# Reading a nanobody interface with a DUF4325 protein

A tryptophan on one helix of this target, a DUF4325 domain-containing protein, offers a broad ring for a binder to lean on. What else should a nanobody bring to the surface around it?

Target sequence: MDKIIVKVKDFTEYPDARYIEHDSSSGEEFYYNYVKPNFERAINENKQLVVDLDDTAGYASSFLDEAFGNLVYDFSFDIIKLRLQIISNQEPDWIKLILDDIIYIWKEKKEKGLPRKEI

Starting nanobody: QVQLVESGGGLVQAGGSLRLSCAASGSTFSDYSMGWYRQAPGKQRDFLAVIITSGSTAYADSVKGRFTISRDNAKNTAYLQMNSLKVEDTAVYYCAADRLGSPGGYYWGQGTQVTVSS

Computed backbone of the complex, before any changes:
């Protein structure tokens, strides 16, 4: 299956902020400017979105939470499971954090009728 | 809300070990992911390790194999075991608590100094 590849290192080497108002290199900015539009393109072109986590200075959980959890509010859970791949050769546990924990936590949040962002 | 207090910092010889503790109060500790960070003077804050509510962990490459994060929910405490310490590990170490899926923010401790001498 053809792939669209997005590398976090091309956005930031220091993915440690959740929201744009905290730092322009945030999970929120990464979602809206990189993950969401490329995921839409992957669906439309019958491709997979591959997000490559290697070669950064590590990840704050809040960056990953915001960058990937938002997918649950914009796309169906089944299409996320089908079309999203994560590469993390240096730390495979990031893959489990995103796919086994974050997206399920956000799925439960959405099912409870909670807004994606509180102010 | 959560209040976090780090302890266990100090002076240690290169090659040595330290165990940091992060005691939490004020809220249900088991609902939070816990992370460790450090900041050296004049540098950006570095992510080190995270342990989430399920017990899954992840580490920065610079510390993988040397540092181990753990938690004890009964004691409302997270730990960072630091082995094979290097002079480059000298920094103020902070713990943080974050509730995944909750945009309402995260909580930081005051930090504890770790100094590694050659």
């Amino acid at each position: 299956m053809d792939k669209i590849i997005v590398k976090v290192k091309d956005f930031t080497e220091y993915p440690d902020a959740r929201y744009i108002e905290h730092d322009s290199s945030s999970g929120e900015e990464f979602y809206y400017n990189y993950v969401k539009p490329n995921f839409e393109r992957a669906i439309n072109e019958n491709k997979q979105l591959v997000v490559d986590l290697d070669d950064t200075a590590g990840y704050a959980s809040s960056f990953l939470d915001e960058a990937f959890g938002n997918l649950v509010y914009d796309f169906s859970f089944d299409i996320i499971k089908l079309r999203l791949q994560i590469i993390s050769n240096q730390e495979p546990d990031w893959i489990k954090l995103i796919l086994d924990d974050i997206i399920y936590i956000w799925k439960e949040k959405k099912e409870k009728g909670l807004p994606r962002k509180e102010i | 809300q959560v209040q976090l207090v780090e302890s266990g910092g100090g002076l240690v010889q290169a090659g040595g070990s330290l165990r940091l503790s992060c005691a939490a109060s004020g809220s249900t500790f088991s609902d939070y992911s816990m992370g460790w960070y450090r900041q050296a003077p004049g540098k950006q804050r570095d992510f080190l390790a995270v342990i989430i509510t399920s017990g899954s962990t992840a580490y920065a490459d610079s510390v993988k194999g040397r540092f181990t994060i753990s938690r004890d929910n009964a004691k409302n405490t997270a730990y960072l075991q630091m082995n094979s310490l290097k002079v480059e590990d000298t920094a103020v170490y902070y713990c943080a608590a974050d509730r995944l899926g909750s945009p309402g923010g995260y909580y930081w401790g005051q930090g504890t100094q770790v100094t590694v001498s050659s």

Every structure and binding outcome here is predicted by computation, and none is measured. Residues are numbered sequentially along each chain, without an antibody scheme.

At the start, the binder's Phe47, Val50 and Ala58 gather around that tryptophan, Trp94. In the binder's third hypervariable loop, CDR3, Asp98 forms a salt bridge with target Arg18, and Leu100 rests against target Ser61, Asp65 and Ile105. Each mutant is compared with the parent, the best design so far.

## 1. R99L, L100F and G101L

Should R99L, L100F and G101L together be considered a gain-of-binding mutant? No, it is predicted to lose binding. The parent's Gly101 hydrogen-bonds through its backbone to target Asp65 and Lys109, whereas the mutant cannot be placed reliably. Added bulk may crowd CDR3, though no single replacement can be blamed.

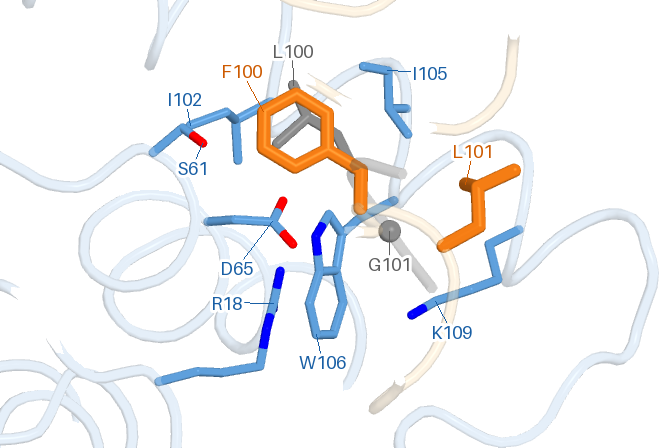
L100F and G101L near target Asp65, Ile105 and Trp106, with old side chains gray, new ones orange and target residues blue. Here and below, any dashes link polar atoms that lie close in one sampled model; the discussion ignores those that don't recur across predictions.

## 2. T53P, G101A and G104D

How would T53P, G101A and G104D change the interaction? They are predicted to strengthen it greatly, and all three enter the parent. Binder Ala101 keeps glycine's backbone bonds and now nestles against target Ile105 and Trp106. Binder Pro53 and Asp104 make no lasting contact, so burying the new methyl group is the likeliest explanation, although either could help shape its loop. Elsewhere, the backbone of binder Tyr59 gains a hydrogen bond to target Glu91.

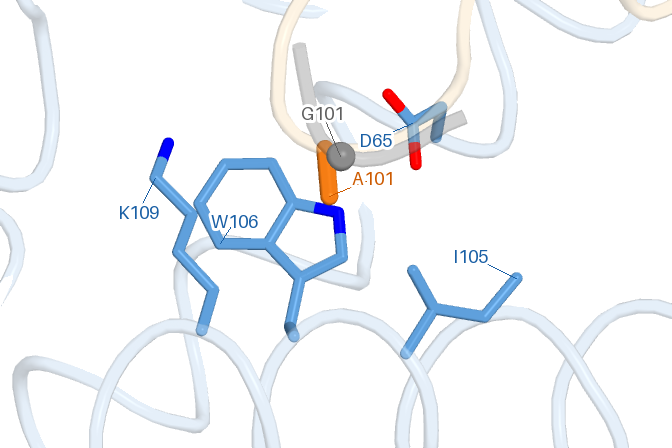
G101A beside target Asp65, Ile105, Trp106 and Lys109.

## 3. Y59A, D98P and S102R

What's the verdict on Y59A, D98P and S102R? Unfavourable, with much weaker predicted binding and no dependable pose. Proline at binder position 98 cannot pair with target Arg18 as aspartate does, and it constrains the backbone, which may explain part of the loss.

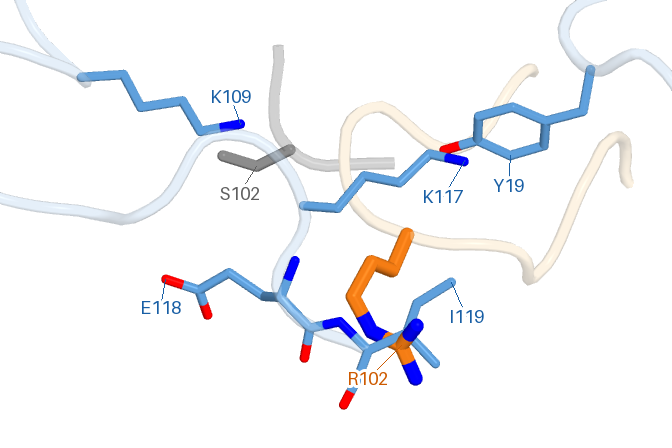
S102R overlaid on the parent's pose, near target Tyr19, Lys109 and Glu118.

## 4. A58I, Y59L and P103V

Do A58I, Y59L and P103V amount to a gain? No, predicted binding falls sharply, and the docking becomes uncertain. The parent's small Ala58, in CDR2, fits against target Glu91 and Trp94, while its Pro103 meets target Arg18. Branched side chains may fit these places poorly.

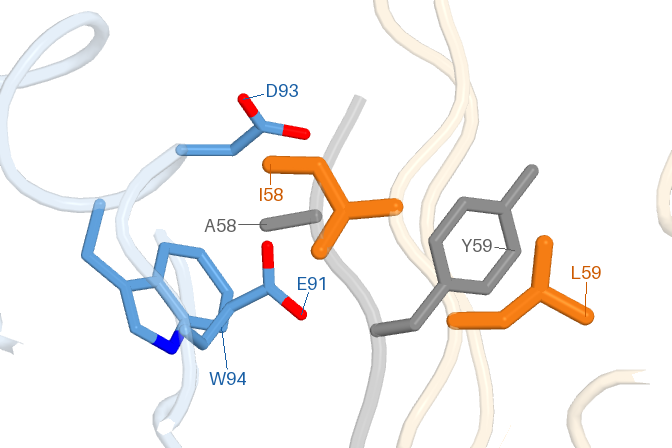
A58I and Y59L beside target Glu91, Asp93 and Trp94.

## 5. L100E

How would L100E alone affect the interaction? It is expected to weaken it severely. No clear pose remains, plausibly because the replacement trades leucine's hydrophobic contact with target Ile105 for a negative charge beside target Asp65.

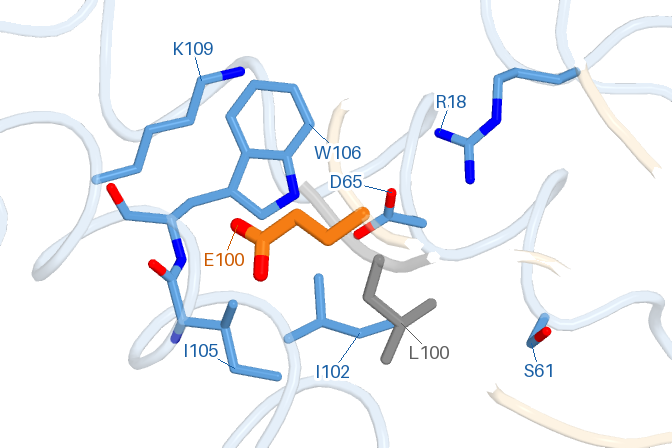
L100E overlaid on the parent's pose, near target Ser61, Asp65 and Ile105.

## 6. S56K

What should we make of S56K? It is strongly unfavourable for predicted binding. Ser56 in CDR2 hydrogen-bonds to target Asp101, so a positive charge looks tempting, yet the mutant finds no convincing placement. Lysine may overshoot that partner or be repelled by target Lys96.

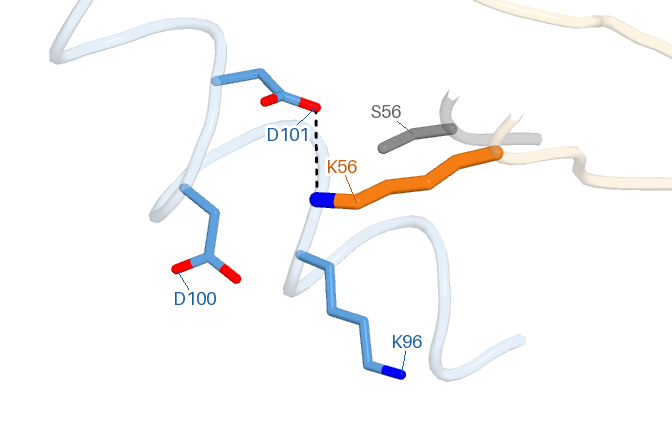
S56K near target Lys96, Asp100 and Asp101.

## 7. L100Y

Is L100Y a gain-of-binding mutant? No, it is computed to bind far more weakly. Leucine's contacts give way to an unresolved interface, suggesting that a large ring tipped with a hydroxyl fits badly among target Ser61, Asp65 and Ile105.

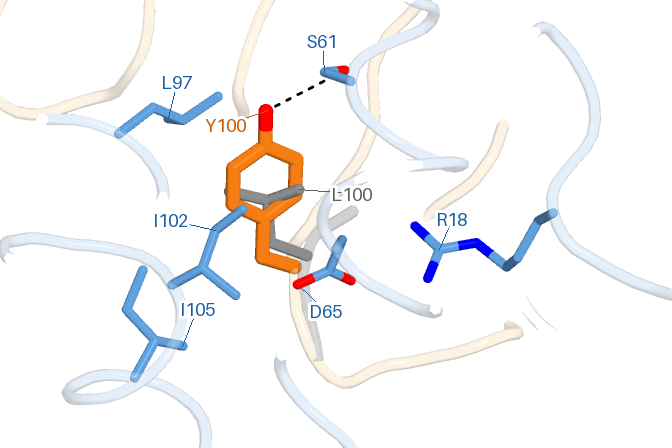
L100Y among target Ser61, Asp65, Ile102 and Ile105.

## 8. A58P, Y59Q and R99Q

What would A58P, Y59Q and R99Q do to binding? Probably nothing, by prediction, so the parent stays. Binder Pro58 adds contact with target Asp93, and the backbone of binder Gln99 bonds to target Arg18. However, the hydrogen bonds from binder positions 59 and 33 to target Glu91 and Ser61 disappear, so gains and losses may cancel.

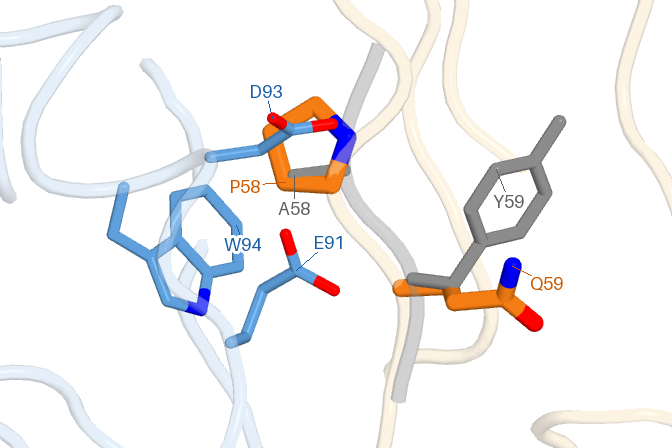
A58P and Y59Q beside target Glu91, Asp93 and Trp94.

## 9. D98A, L100P and A101N

What's the verdict on D98A, L100P and A101N? Unfavourable, with far weaker modelled binding and no trustworthy pose. CDR3 gives up both its acid for target Arg18 and the side chains that meet target Ile105, and either loss could matter.

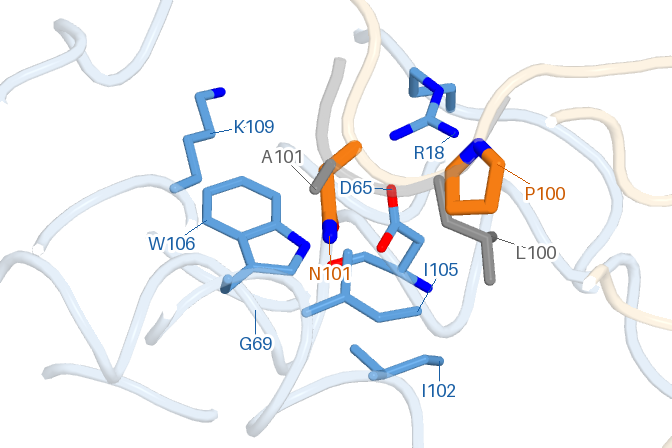
A101N and L100P overlaid on the parent's pose, near target Asp65, Ile105 and Trp106.

## 10. L100Q, S102V and P103T

Should L100Q, S102V and P103T count as a gain? No, they bring a large predicted loss, with the binder's position left unclear. Polar glutamine is probably a poor substitute for leucine against target Ile105, though removing the proline beside target Arg18 may contribute.

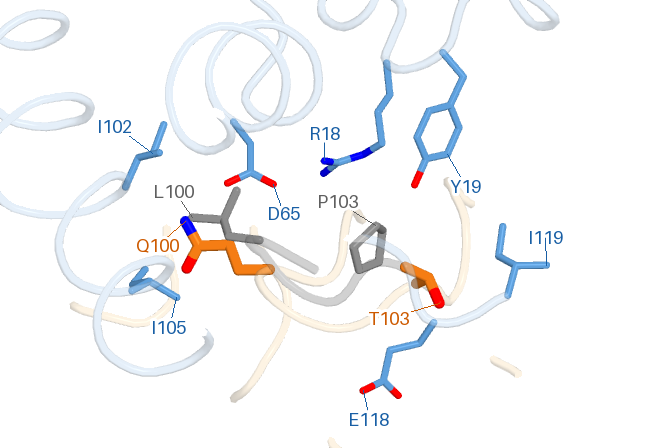
L100Q and P103T overlaid on the parent's pose, near target Arg18, Asp65 and Ile105.

## 11. S56Y, S102N and P103E

How would S56Y, S102N and P103E alter the interaction? They would weaken it greatly in the model, which settles on no pose. Tyrosine may be too long to reproduce serine's bond to target Asp101, but the two CDR3 replacements leave the cause open.

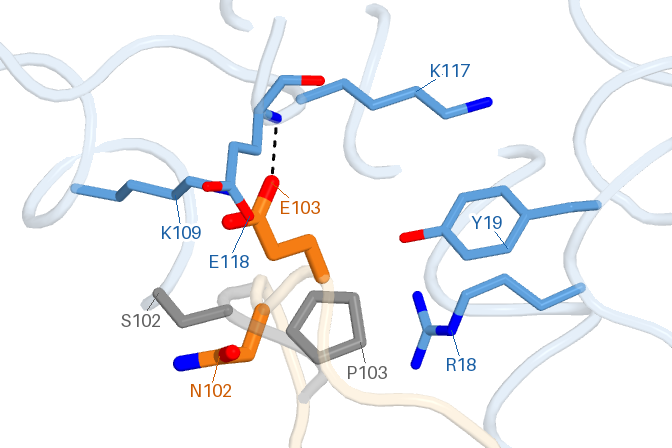
P103E and S102N near target Arg18, Tyr19, Lys109 and Glu118.

## 12. S56T

How should we judge S56T? Favourably: predicted binding improves, and the replacement is carried forward. Binder Thr56 keeps the hydrogen bond to target Asp101, adds one to target Lys96, and lies against both that lysine and neighbouring Leu97. Threonine apparently preserves serine's short reach while supplying a methyl group for packing.

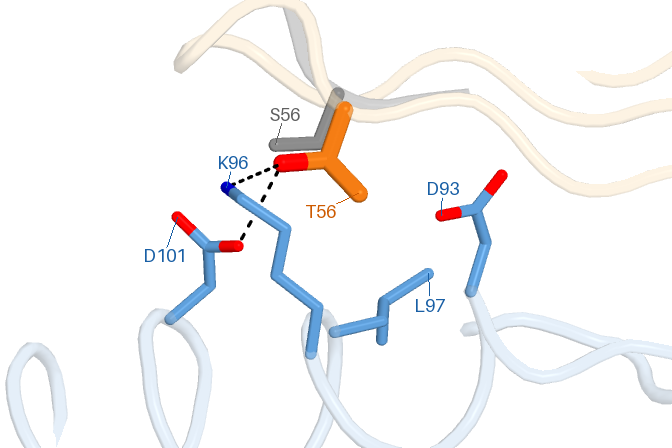
S56T beside target Lys96, Leu97 and Asp101.

## 13. S54Q, L100F and Y106F

Do S54Q, L100F and Y106F make a gain-of-binding mutant? No, predicted binding drops steeply. Binder Phe100 actually extends leucine's contacts to target Leu97 and Ile102. Yet binder positions 54, 33 and 59 lose their hydrogen bonds to target Asp101, Ser61 and Glu91, respectively. Perhaps the ring gains its contacts by displacing the rest of the nanobody.

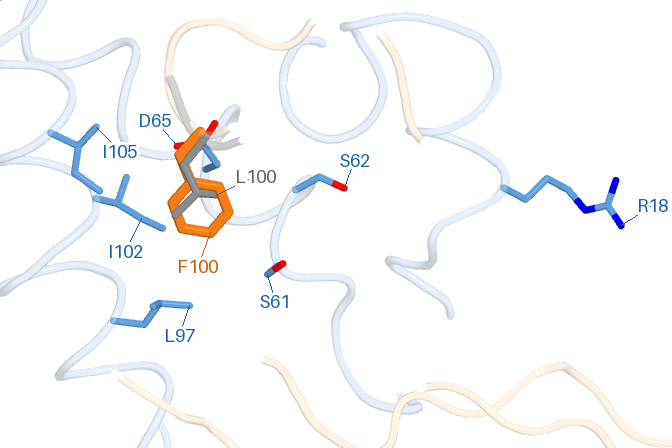
L100F among target Ser61, Asp65, Leu97, Ile102 and Ile105.

## 14. A101H

What would A101H do to the interaction? It is predicted to weaken it drastically, leaving no credible pose. Alanine sits against target Ile105 and Trp106 with its backbone bonded to the target, and there is probably no room for a ring.

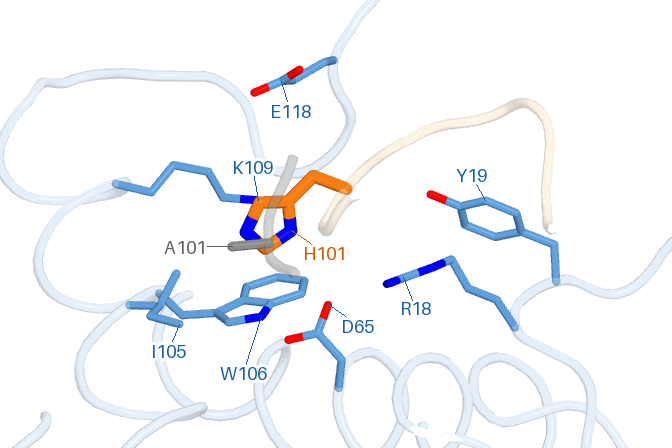
A101H near target Asp65, Ile105, Trp106 and Lys109.

## 15. S33R, D98N and A101R

What's the call on S33R, D98N and A101R? Very unfavourable for computed binding, and the complex is poorly defined. Long arginines replace small binder residues facing target Ser61 and Trp106, while asparagine removes the charge that pairs with target Arg18. Crowding and lost attraction are both plausible.

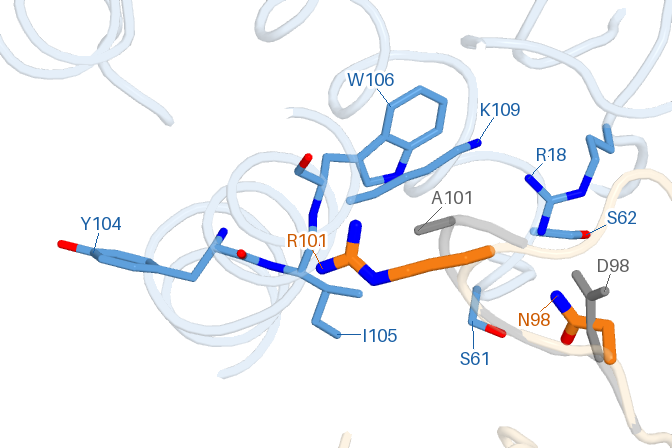
A101R and D98N overlaid on the parent's pose, near target Arg18, Ser62 and Trp106.

## 16. A101S

Should A101S be considered a gain? No, even this small replacement causes a large predicted loss and an uncertain pose. Serine adds only a hydroxyl, which suggests that the niche by target Ile105 and Trp106 is sensitive to polarity as well as size.

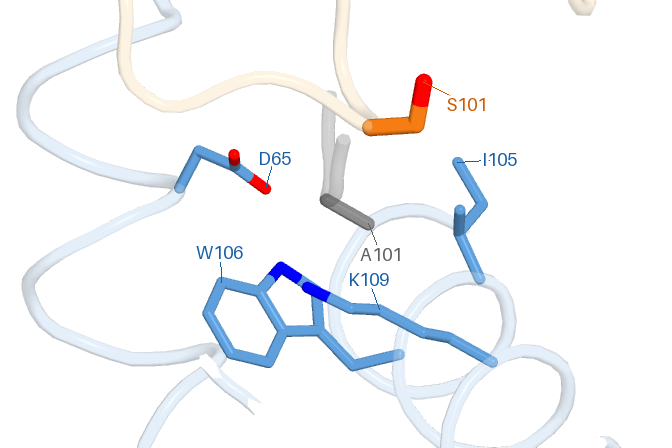
A101S overlaid on the parent's pose, near target Asp65, Ile105 and Trp106.

## 17. Y59R, P103D and Y106F

How would Y59R, P103D and Y106F change binding? They likely wouldn't, according to the prediction, and none is kept. Binder Asp103 reaches target Tyr19 and bonds to the backbone of target Glu118, but sits near that residue's like charge. Binder Phe106 settles on target Ser62, while binder position 59 loses its bond to target Glu91. The trade appears even.

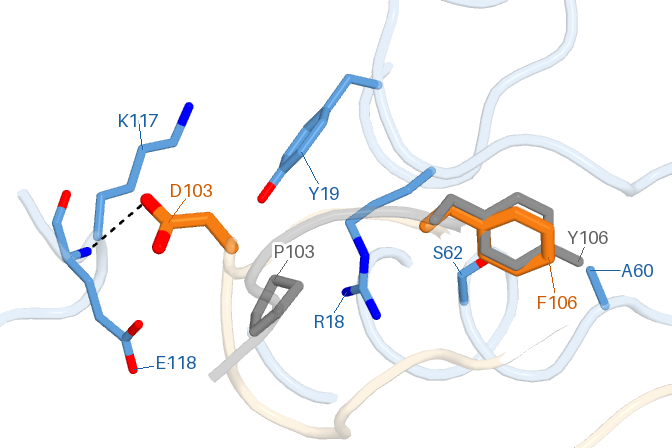
P103D and Y106F near target Arg18, Tyr19, Ser62 and Glu118.

## 18. S54G, S102F and Y106F

What's the verdict on S54G, S102F and Y106F? Neutral: predicted binding is about unchanged, and the parent stands. Binder Phe102 leans on target Lys109 and Leu114, perhaps offsetting the bond to target Asp101 lost with binder Ser54. Mutant 13 also loses that bond and carries Y106F, so suspicion there shifts toward L100F, without clearing S54Q.

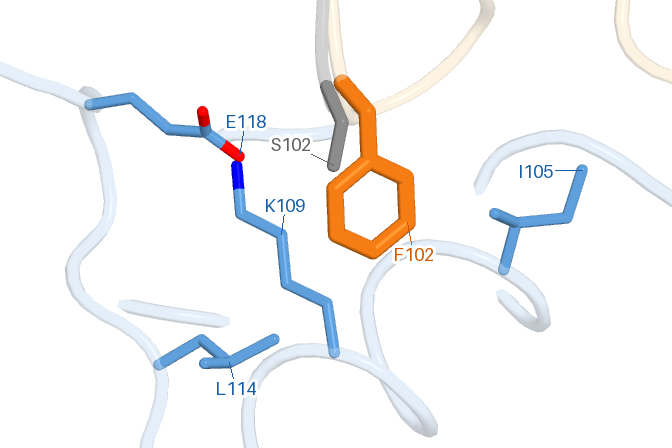
S102F near target Ile105, Lys109, Leu114 and Glu118.

## 19. I52V, T57A and D98E

Are I52V, T57A and D98E a gain-of-binding combination? Yes, predicted binding improves, and all three are kept. Binder Glu98 retains the salt bridge with target Arg18 and adds hydrogen bonds to target Ser61 and Ser62, including the latter's backbone. Binder Val52 and Ala57 have the same partners as their predecessors, so glutamate's longer reach is the likely source, though it is never tested alone.

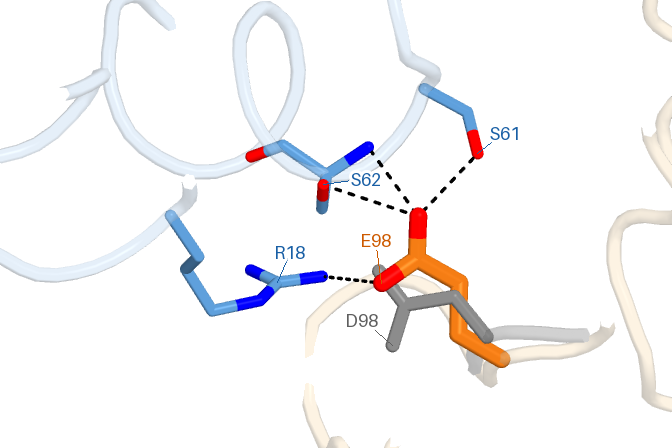
D98E beside target Arg18, Ser61 and Ser62.

## What does this target want?

The best design carries I52V, T53P, S56T, T57A, D98E, G101A and G104D, and is predicted to bind far better than the start, with a confidently modelled interface.

Final nanobody: QVQLVESGGGLVQAGGSLRLSCAASGSTFSDYSMGWYRQAPGKQRDFLAVIVPSGTAAYADSVKGRFTISRDNAKNTAYLQMNSLKVEDTAVYYCAAERLASPDGYYWGQGTQVTVSS

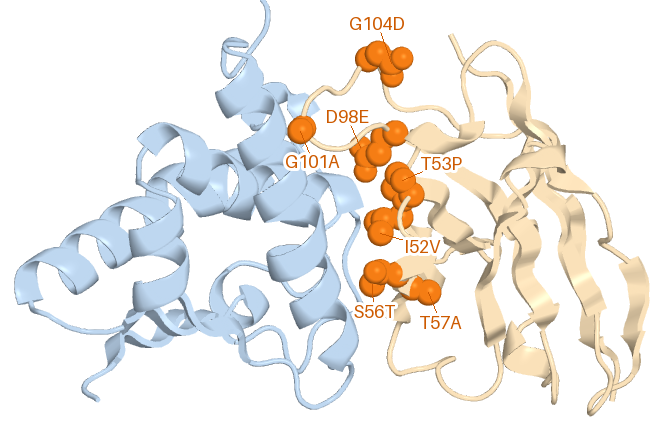
The final complex, with the target pale blue, the binder pale orange and side chains that differ from the start as orange spheres.

In CDR3, the predictions favour an acid at 98, apparently best as glutamate, for target Arg18, Ser61 and Ser62. They favour leucine at 100 against target Ile105, and a small, nonpolar alanine at 101 against target Ile105 and Trp106, its backbone bonded to target Asp65 and Lys109.

In CDR2, they favour a short hydroxyl side chain at 56, especially threonine, for target Asp101, Lys96 and Leu97. Binder Phe47, Val50 and Ala58 cover target Trp94, and binder Lys64 pairs with target Glu91, although of these only Ala58 is varied.

Binder positions 59, 102, 103 and 106 tolerate some replacements in combination. The predictions argue against long side chains at 56, removing the charge at 98, polar or aromatic residues at 100, and added bulk or polarity beyond alanine at 101.